# Substitutions in a minibinder against a Zixibacteria acylphosphatase

Target, an acylphosphatase from unclassified candidate division Zixibacteria: MSIVGAVINVRGVVQGVGYRFWCLRRASALPIGGYVANLYDGSVEVAVEGDRGVVESFIKELKVGPSYASVTDVRVNWYDRLKGYKDFRIENKD

Starting minibinder, 91 residues: EEIKKVPLGDGKYLLIFEDENGKLKHVVFEKDGKYFHFSFKKFELKELTEDDVRELYSYIPGYSGLEEKVAKYKKDLKDPKFLEKVKKALQ

Structure prediction before any mutation:
Amino acid sequence: MSIVGAVINVRGVVQGVGYRFWCLRRASALPIGGYVANLYDGSVEVAVEGDRGVVESFIKELKVGPSYASVTDVRVNWYDRLKGYKDFRIENKD
Amino acid sequence: EEIKKVPLGDGKYLLIFEDENGKLKHVVFEKDGKYFHFSFKKFELKELTEDDVRELYSYIPGYSGLEEKVAKYKKDLKDPKFLEKVKKALQ
């Protein structure tokens, strides 16, 4: 089993459209940890740790998002030094 | 459009999310005009901000099955340790 981490920046019409709660729902049904947060520049940041296949599948879902969102760009930054997230949660960042 | 809430105890639930095994993981609820997210995995409560609440209400119209999940998890939602966390957060 290969545990990986990624920080994903999601751009488009993605704030105020239920994206963070949609992420919470999708992530809760997967064995992953991390967070989702709105960034000041209008994008959404998602951090995720879990099995590579599960994380890759979750990132594919992030590219779609909920029906009211319009995702136009998704940037993935993989990392090796795992933070050890035990749950997935909504965060607030400035 | 009316936002569905389900009373249980003194609070009203809005969302219940399950884990990958179909067990209780997250609840979002309102009590005394305040909104909270609770993680049953971490056993941690967080008060939602005004921005969080606006986004919550944008999400809720697409959410279904709340009444069934409240019934399914009634024992967990009435757990004295959970209720004490909520009570302390309202002080």

The site covered a target helix from Tyr19 to Ala29, the loops on either side, and the stretch from Lys86 to Asn92. The binder met it with several strands and its first helix.

All structures and binding changes described here were computed, not observed. Each variant was built on and compared with the parent, the best design up to that point.

## His26→Tyr and Glu55→Asp

Set against the parent, the His26→Tyr, Glu55→Asp variant came out far behind in predicted affinity. Binder His26, on the second strand, had rested against target Leu24. Glu55, on the binder's helix, had hydrogen-bonded to the target backbone from Gly18 to Arg20 and formed a salt bridge with Arg20. The variant could not be placed reliably, and either substitution might have been responsible.

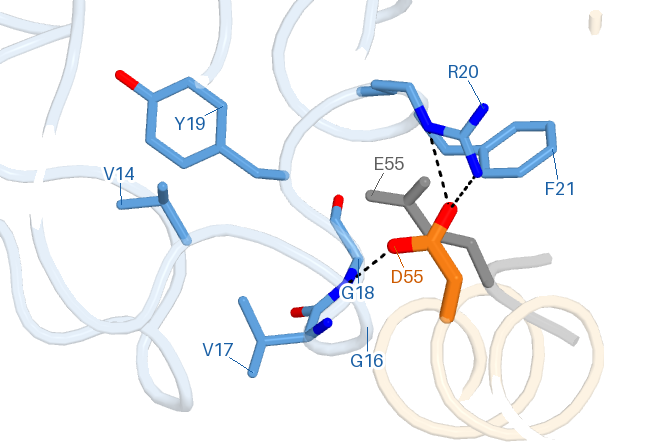
Glu55→Asp beside target Gly18, Tyr19, Arg20 and Phe21, with the old side chain gray, the new one orange and target residues blue. Only one of the repeated predictions is pictured each time, with dashes for its possible hydrogen bonds; the text counts only contacts that most of the models share.

## Glu18→Pro and His26→Tyr

Modeling suggested that with Glu18→Pro and His26→Tyr the binder lost much of its affinity. No trustworthy complex emerged. The backbone of binder Glu18 had hydrogen-bonded to target Ser28. Proline lacks an amide hydrogen and fits strands poorly, but the tyrosine was an equally plausible cause.

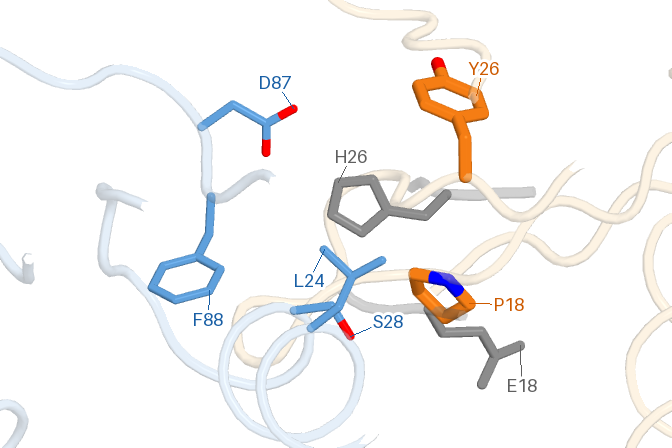
Glu18→Pro and His26→Tyr near target Leu24 and Ser28, overlaid on the parent's pose.

## Lys25→Arg and His26→Phe

The bottom line on Lys25→Arg with His26→Phe was much poorer predicted binding. Binder Lys25 had lain against target Ser28 and hydrogen-bonded to its backbone. Arginine kept the charge, while phenylalanine put another larger ring at position 26. The binding mode became uncertain.

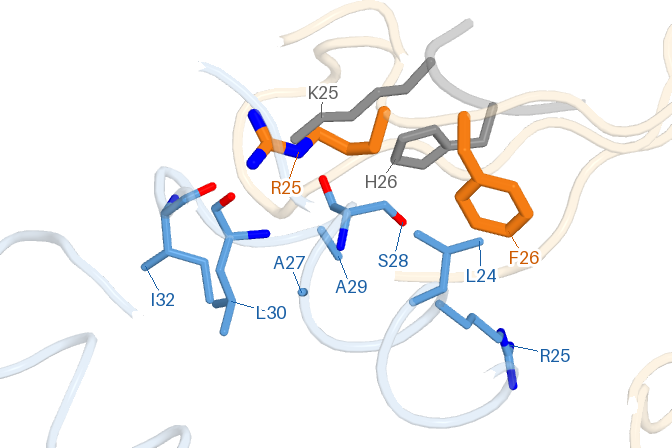
Lys25→Arg and His26→Phe near target Leu24, Ser28 and Leu30, overlaid on the parent's pose.

## Phe17→Gly and Glu55→Gln

In terms of computed binding, Phe17→Gly with Glu55→Gln was a long step backward, leaving no dependable pose. Phe17, on the binder's first strand, had covered target Leu24 and Arg25. Glycine removed that ring, and glutamine removed the charge paired with target Arg20. Either loss could have mattered.

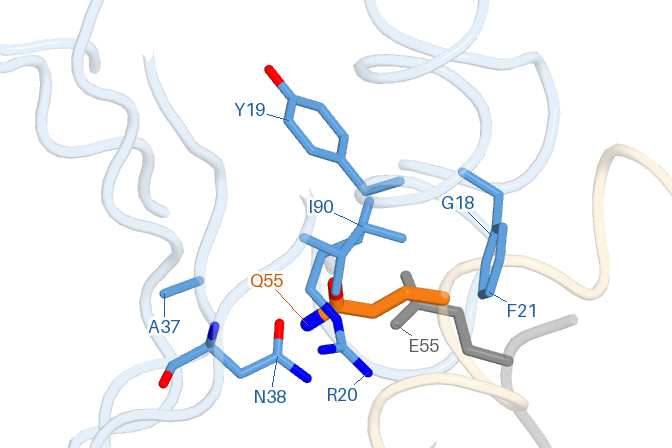
Glu55→Gln near target Gly18, Arg20 and Phe21, overlaid on the parent's pose.

## Phe17→Leu and Asp51→Gly

When Phe17→Leu and Asp51→Gly were introduced, modeled binding weakened sharply and the binder's placement became unclear. Leucine was still hydrophobic but offered no flat face to the target helix. Binder Asp51 had only grazed target Arg20, though glycine there might have destabilized the binder's own helix.

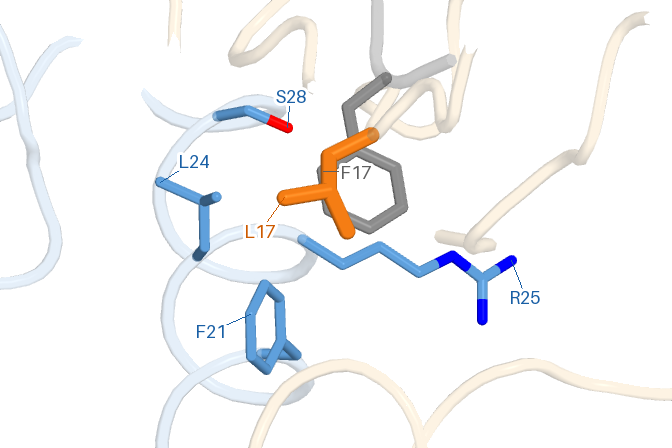
Phe17→Leu near target Leu24 and Arg25, overlaid on the parent's pose.

## His26→Tyr

His26→Tyr alone was flagged for a large predicted affinity loss, again without a reliable pose. This substitution could therefore account for both earlier variants that contained it. Together with the phenylalanine result, it suggested that the space beside target Leu24 did not suit a six-membered ring.

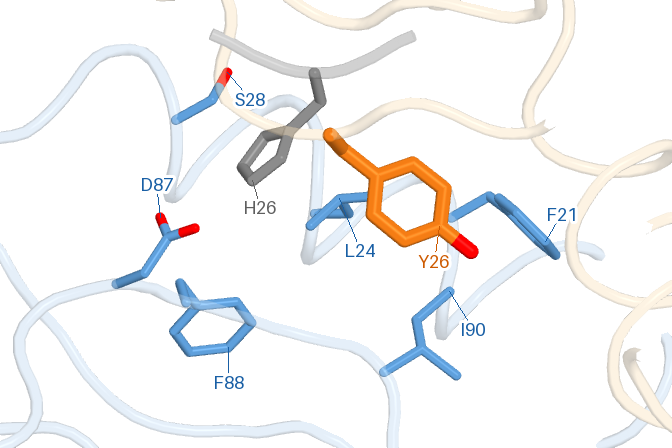
His26→Tyr near target Leu24, Ser28 and Phe88, overlaid on the parent's pose.

## Lys25→Arg and Glu55→Asp

The predicted affinity of the Lys25→Arg, Glu55→Asp variant came out ahead of the parent's. Binder Arg25 kept the Ser28 contacts, and its broader head group added hydrogen bonds to the target backbone at Leu30 and Ile32 and a salt bridge with Asp87. Binder Asp55 kept the salt bridge with target Arg20 and bonded to the backbone at Val17, Gly18 and Arg20. A carboxylate suits the first turn of a helix, where amide hydrogens are exposed.

Both substitutions were carried forward, their shares of the gain unresolved. Their earlier showings had probably reflected the accompanying changes at binder position 26.

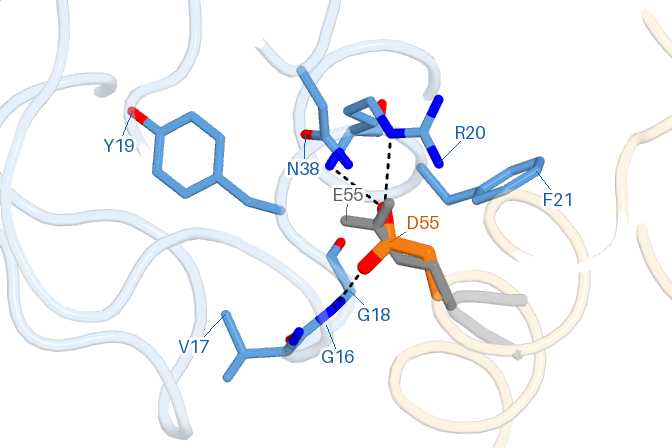
Glu55→Asp beside target Val17, Gly18, Arg20 and Phe21.

## Ser39→Tyr and Glu44→Gln

Modeling suggested a steep loss of affinity upon Ser39→Tyr and Glu44→Gln, with no settled pose. On adjacent binder strands, Ser39 had hydrogen-bonded to target Asp87, and Glu44 had formed a salt bridge with target Arg89. Tyrosine may have been too bulky, and glutamine gave up the complementary charge.

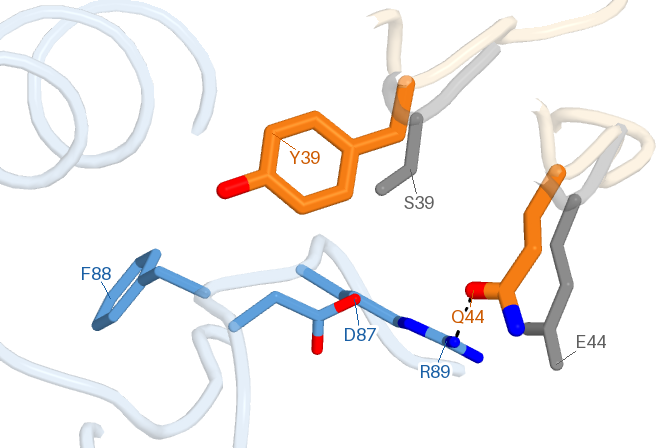
Ser39→Tyr and Glu44→Gln near target Asp87, Phe88 and Arg89.

## Phe17→Trp

For Phe17→Trp, the bottom line was far poorer predicted binding. Tryptophan still lay on target Leu24 and Arg25 and also reached Phe21, so the contacts did not explain the drop. With smaller replacements also faring badly, albeit in pairs, this position appeared to need phenylalanine's particular shape.

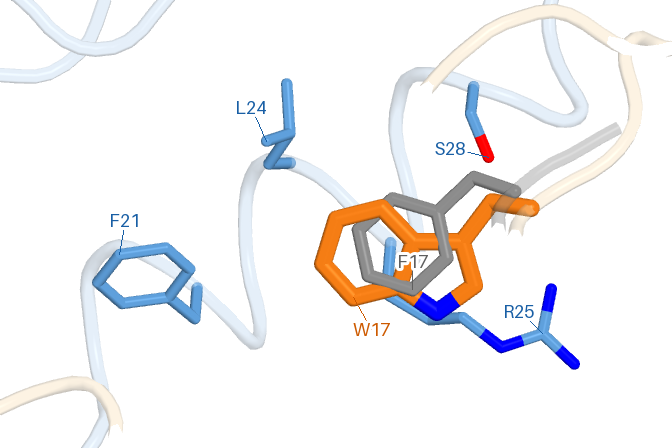
Phe17→Trp beside target Phe21, Leu24 and Arg25.

## Glu18→Tyr and His37→Gln

For modeled binding, Glu18→Tyr with His37→Gln was a major step back from the parent. Binder Glu18 had bonded to target Ser28 through its backbone, which tyrosine could in principle still do. His37, on the third strand, had touched target Leu24, a hydrophobic partner perhaps ill suited to glutamine. No credible complex was obtained.

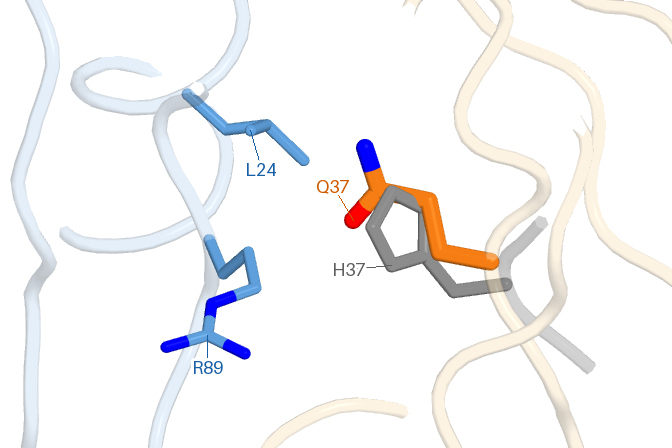
His37→Gln near target Leu24 and Arg89.

## Ser39→Lys and Asp55→Gln

Once Ser39→Lys and Asp55→Gln were introduced, predicted binding became much weaker and the pose doubtful. Lysine might have paired with target Asp87, but it was far longer than the serine that had bonded there. Glutamine again took away the negative charge facing target Arg20 and the start of its helix.

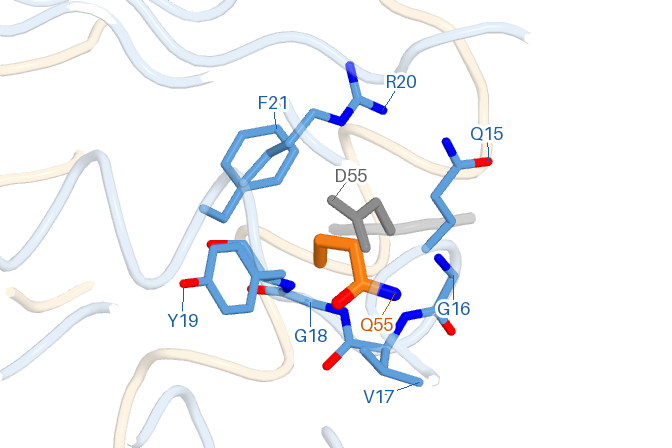
Asp55→Gln near target Gly18, Tyr19 and Arg20, overlaid on the parent's pose.

## His37→Leu

The flag on His37→Leu was a predicted affinity gain. Binder Leu37 kept the contact with target Leu24 and also reached Ile90, so an aliphatic side chain seemed a better match for this hydrophobic patch. Nearby, binder His26 gained a hydrogen bond to target Ser28, while binder Arg25 lost its bonds to Leu30 and Ile32. This variant became the parent.

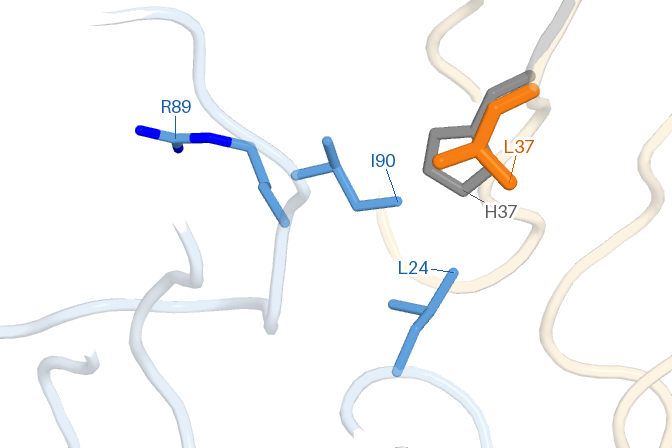
His37→Leu beside target Leu24, Arg89 and Ile90.

## Phe17→Met and Ser58→Gly

Against the parent, the Phe17→Met, Ser58→Gly variant fell far behind in computed affinity and lacked a convincing pose. Flexible methionine replaced the rigid ring on target Leu24 and Arg25. Binder Ser58 had hydrogen-bonded to the backbone of target Gly16 and touched Val17, and glycine left no side chain for either role.

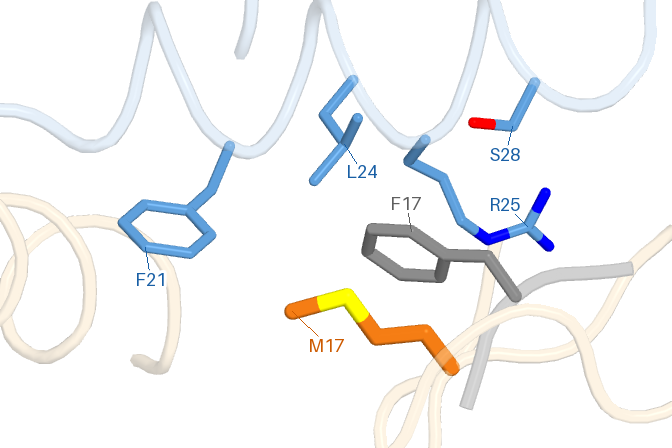
Phe17→Met near target Phe21, Leu24 and Arg25.

## Glu20→Lys and Asp52→Glu

Modeling suggested that the binder lost affinity upon Glu20→Lys and Asp52→Glu. In a binder loop, Lys20 kept the contact with target Pro31 and added Ala29. Binder Asp52 had formed a salt bridge with target Arg20 and a hydrogen bond with Asn92, whereas the longer glutamate merely lay against Ile90. Binder Leu37 lost Ile90, Lys46 lost its bond to Asn92, and Lys42 approached the like-charged target Arg89. Disruption of this polar network was the likelier cause.

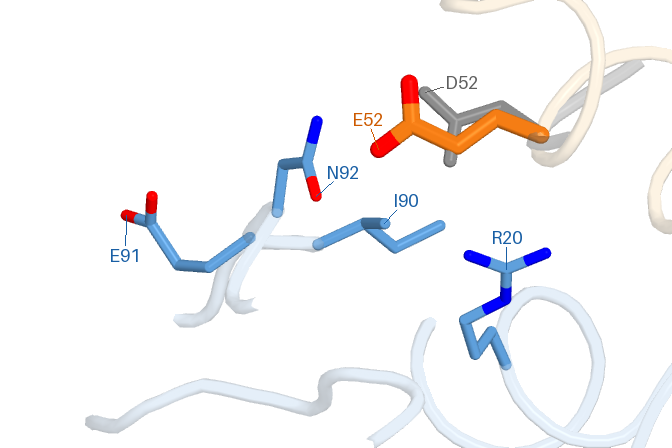
Asp52→Glu near target Arg20, Ile90 and Asn92.

## Asp19→Ile and Glu20→Phe

Asp19→Ile with Glu20→Phe came down to much poorer predicted binding. Binder Asp19 had brushed target Ser28 and Ala29, but isoleucine made no lasting contact. Binder Phe20 settled on those residues instead of Pro31. Binder Phe17 lost target Leu24 and Arg25, and Tyr59 lost a hydrogen bond to that arginine. The hydrophobic loop may have shifted the binder off more valuable contacts.

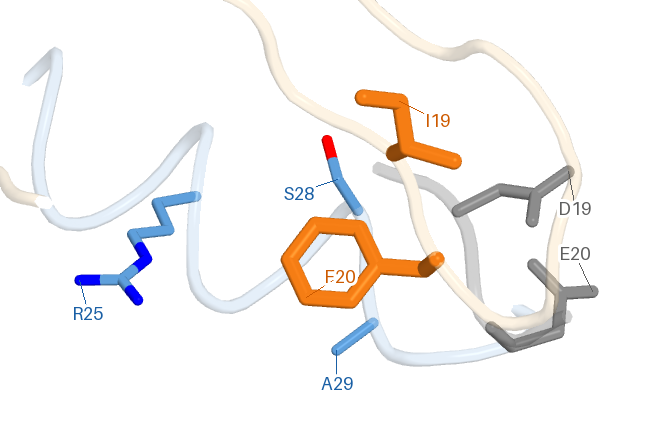
Asp19→Ile and Glu20→Phe near target Arg25, Ser28 and Ala29, with the parent overlaid on the variant's pose.

## Lys42→Ser and Gly62→Gln

In terms of predicted binding, Lys42→Ser with Gly62→Gln was an improvement over the parent. In a binder loop, Ser42 hydrogen-bonded to target Asp87, which lysine had only leaned on. On the binder's helix, Gly62 had made no stable contact. Glutamine reached out to bond with the backbone of target Val17 and with Ser67, and lay against Tyr68. Binder Tyr59 traded packing on target Arg25 for Gly18. Either substitution could have contributed, and both were carried forward.

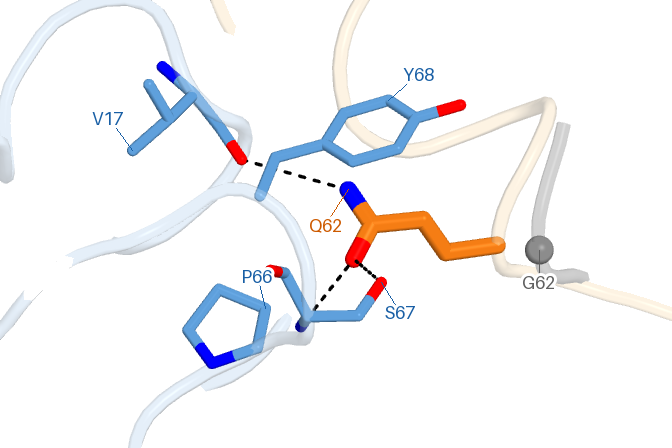
Gly62→Gln beside target Val17, Ser67 and Tyr68.

## Leu37→Phe and Lys46→Arg

With Leu37→Phe and Lys46→Arg introduced, modeled binding weakened. Binder Phe37 kept target Leu24 but exchanged Ile90 for Arg89. Binder Lys46 had rested on target Ile90 and hydrogen-bonded to Asn92, while arginine only skimmed them. Binder Arg25 gained bonds to the target backbone, but Asp51 lost its links to target Arg20 and Asn38. The bulkier pair seemed to fit less well around Ile90.

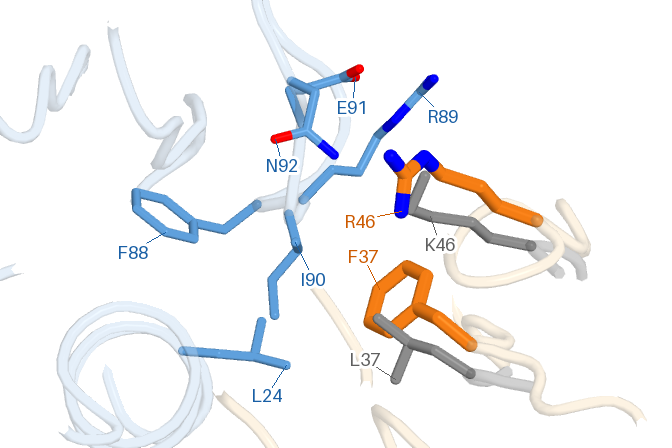
Leu37→Phe and Lys46→Arg near target Leu24, Arg89, Ile90 and Asn92.

## The resulting design

The best design carried Lys25→Arg, His37→Leu, Lys42→Ser, Glu55→Asp and Gly62→Gln. It was predicted to bind far better than the starting design, with a confidently modeled interface.

Its sequence: EEIKKVPLGDGKYLLIFEDENGKLRHVVFEKDGKYFLFSFKSFELKELTEDDVRDLYSYIPQYSGLEEKVAKYKKDLKDPKFLEKVKKALQ

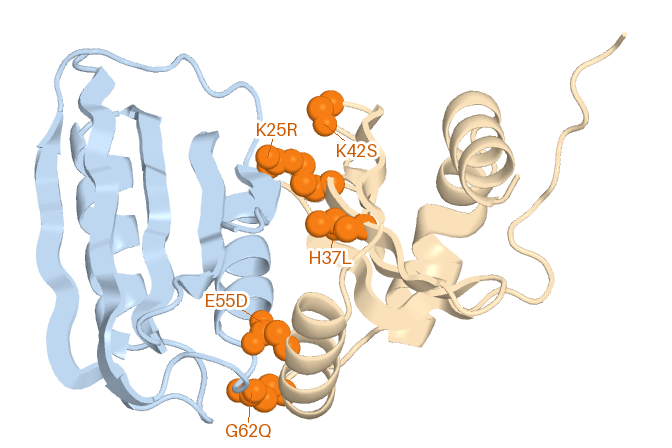
The final complex, with the target pale blue, the binder pale orange and side chains that differ from the start as orange spheres.

## What the target wants from a binder

The predictions favored closely fitted side chains on the target's hydrophobic surface: binder Phe17 and His26 on Leu24, Leu37 between Leu24 and Ile90, and Val28, Leu48, Leu56 and Tyr59 around Phe21. Of these, only positions 17, 26 and 37 were varied.

Around target Arg20, they favored short acidic side chains at binder positions 51, 52 and 55, with Asp55 also capping the target helix. Target Asp87 was met by binder Arg25, Ser39 and Ser42, Arg89 by Glu44, and Asn92 by Lys46. Binder Ser58 and Gln62 supplied hydrogen bonds to the target loops. Much of this polar pattern was inferred from paired substitutions.

The clearest changes to avoid were tryptophan at binder position 17 and tyrosine at 26, each tested alone. With less certainty, the predictions also disfavored other replacements of Phe17, larger residues at 39, a neutral residue at 55, a longer acid at 52, and hydrophobic residues at 19 and 20.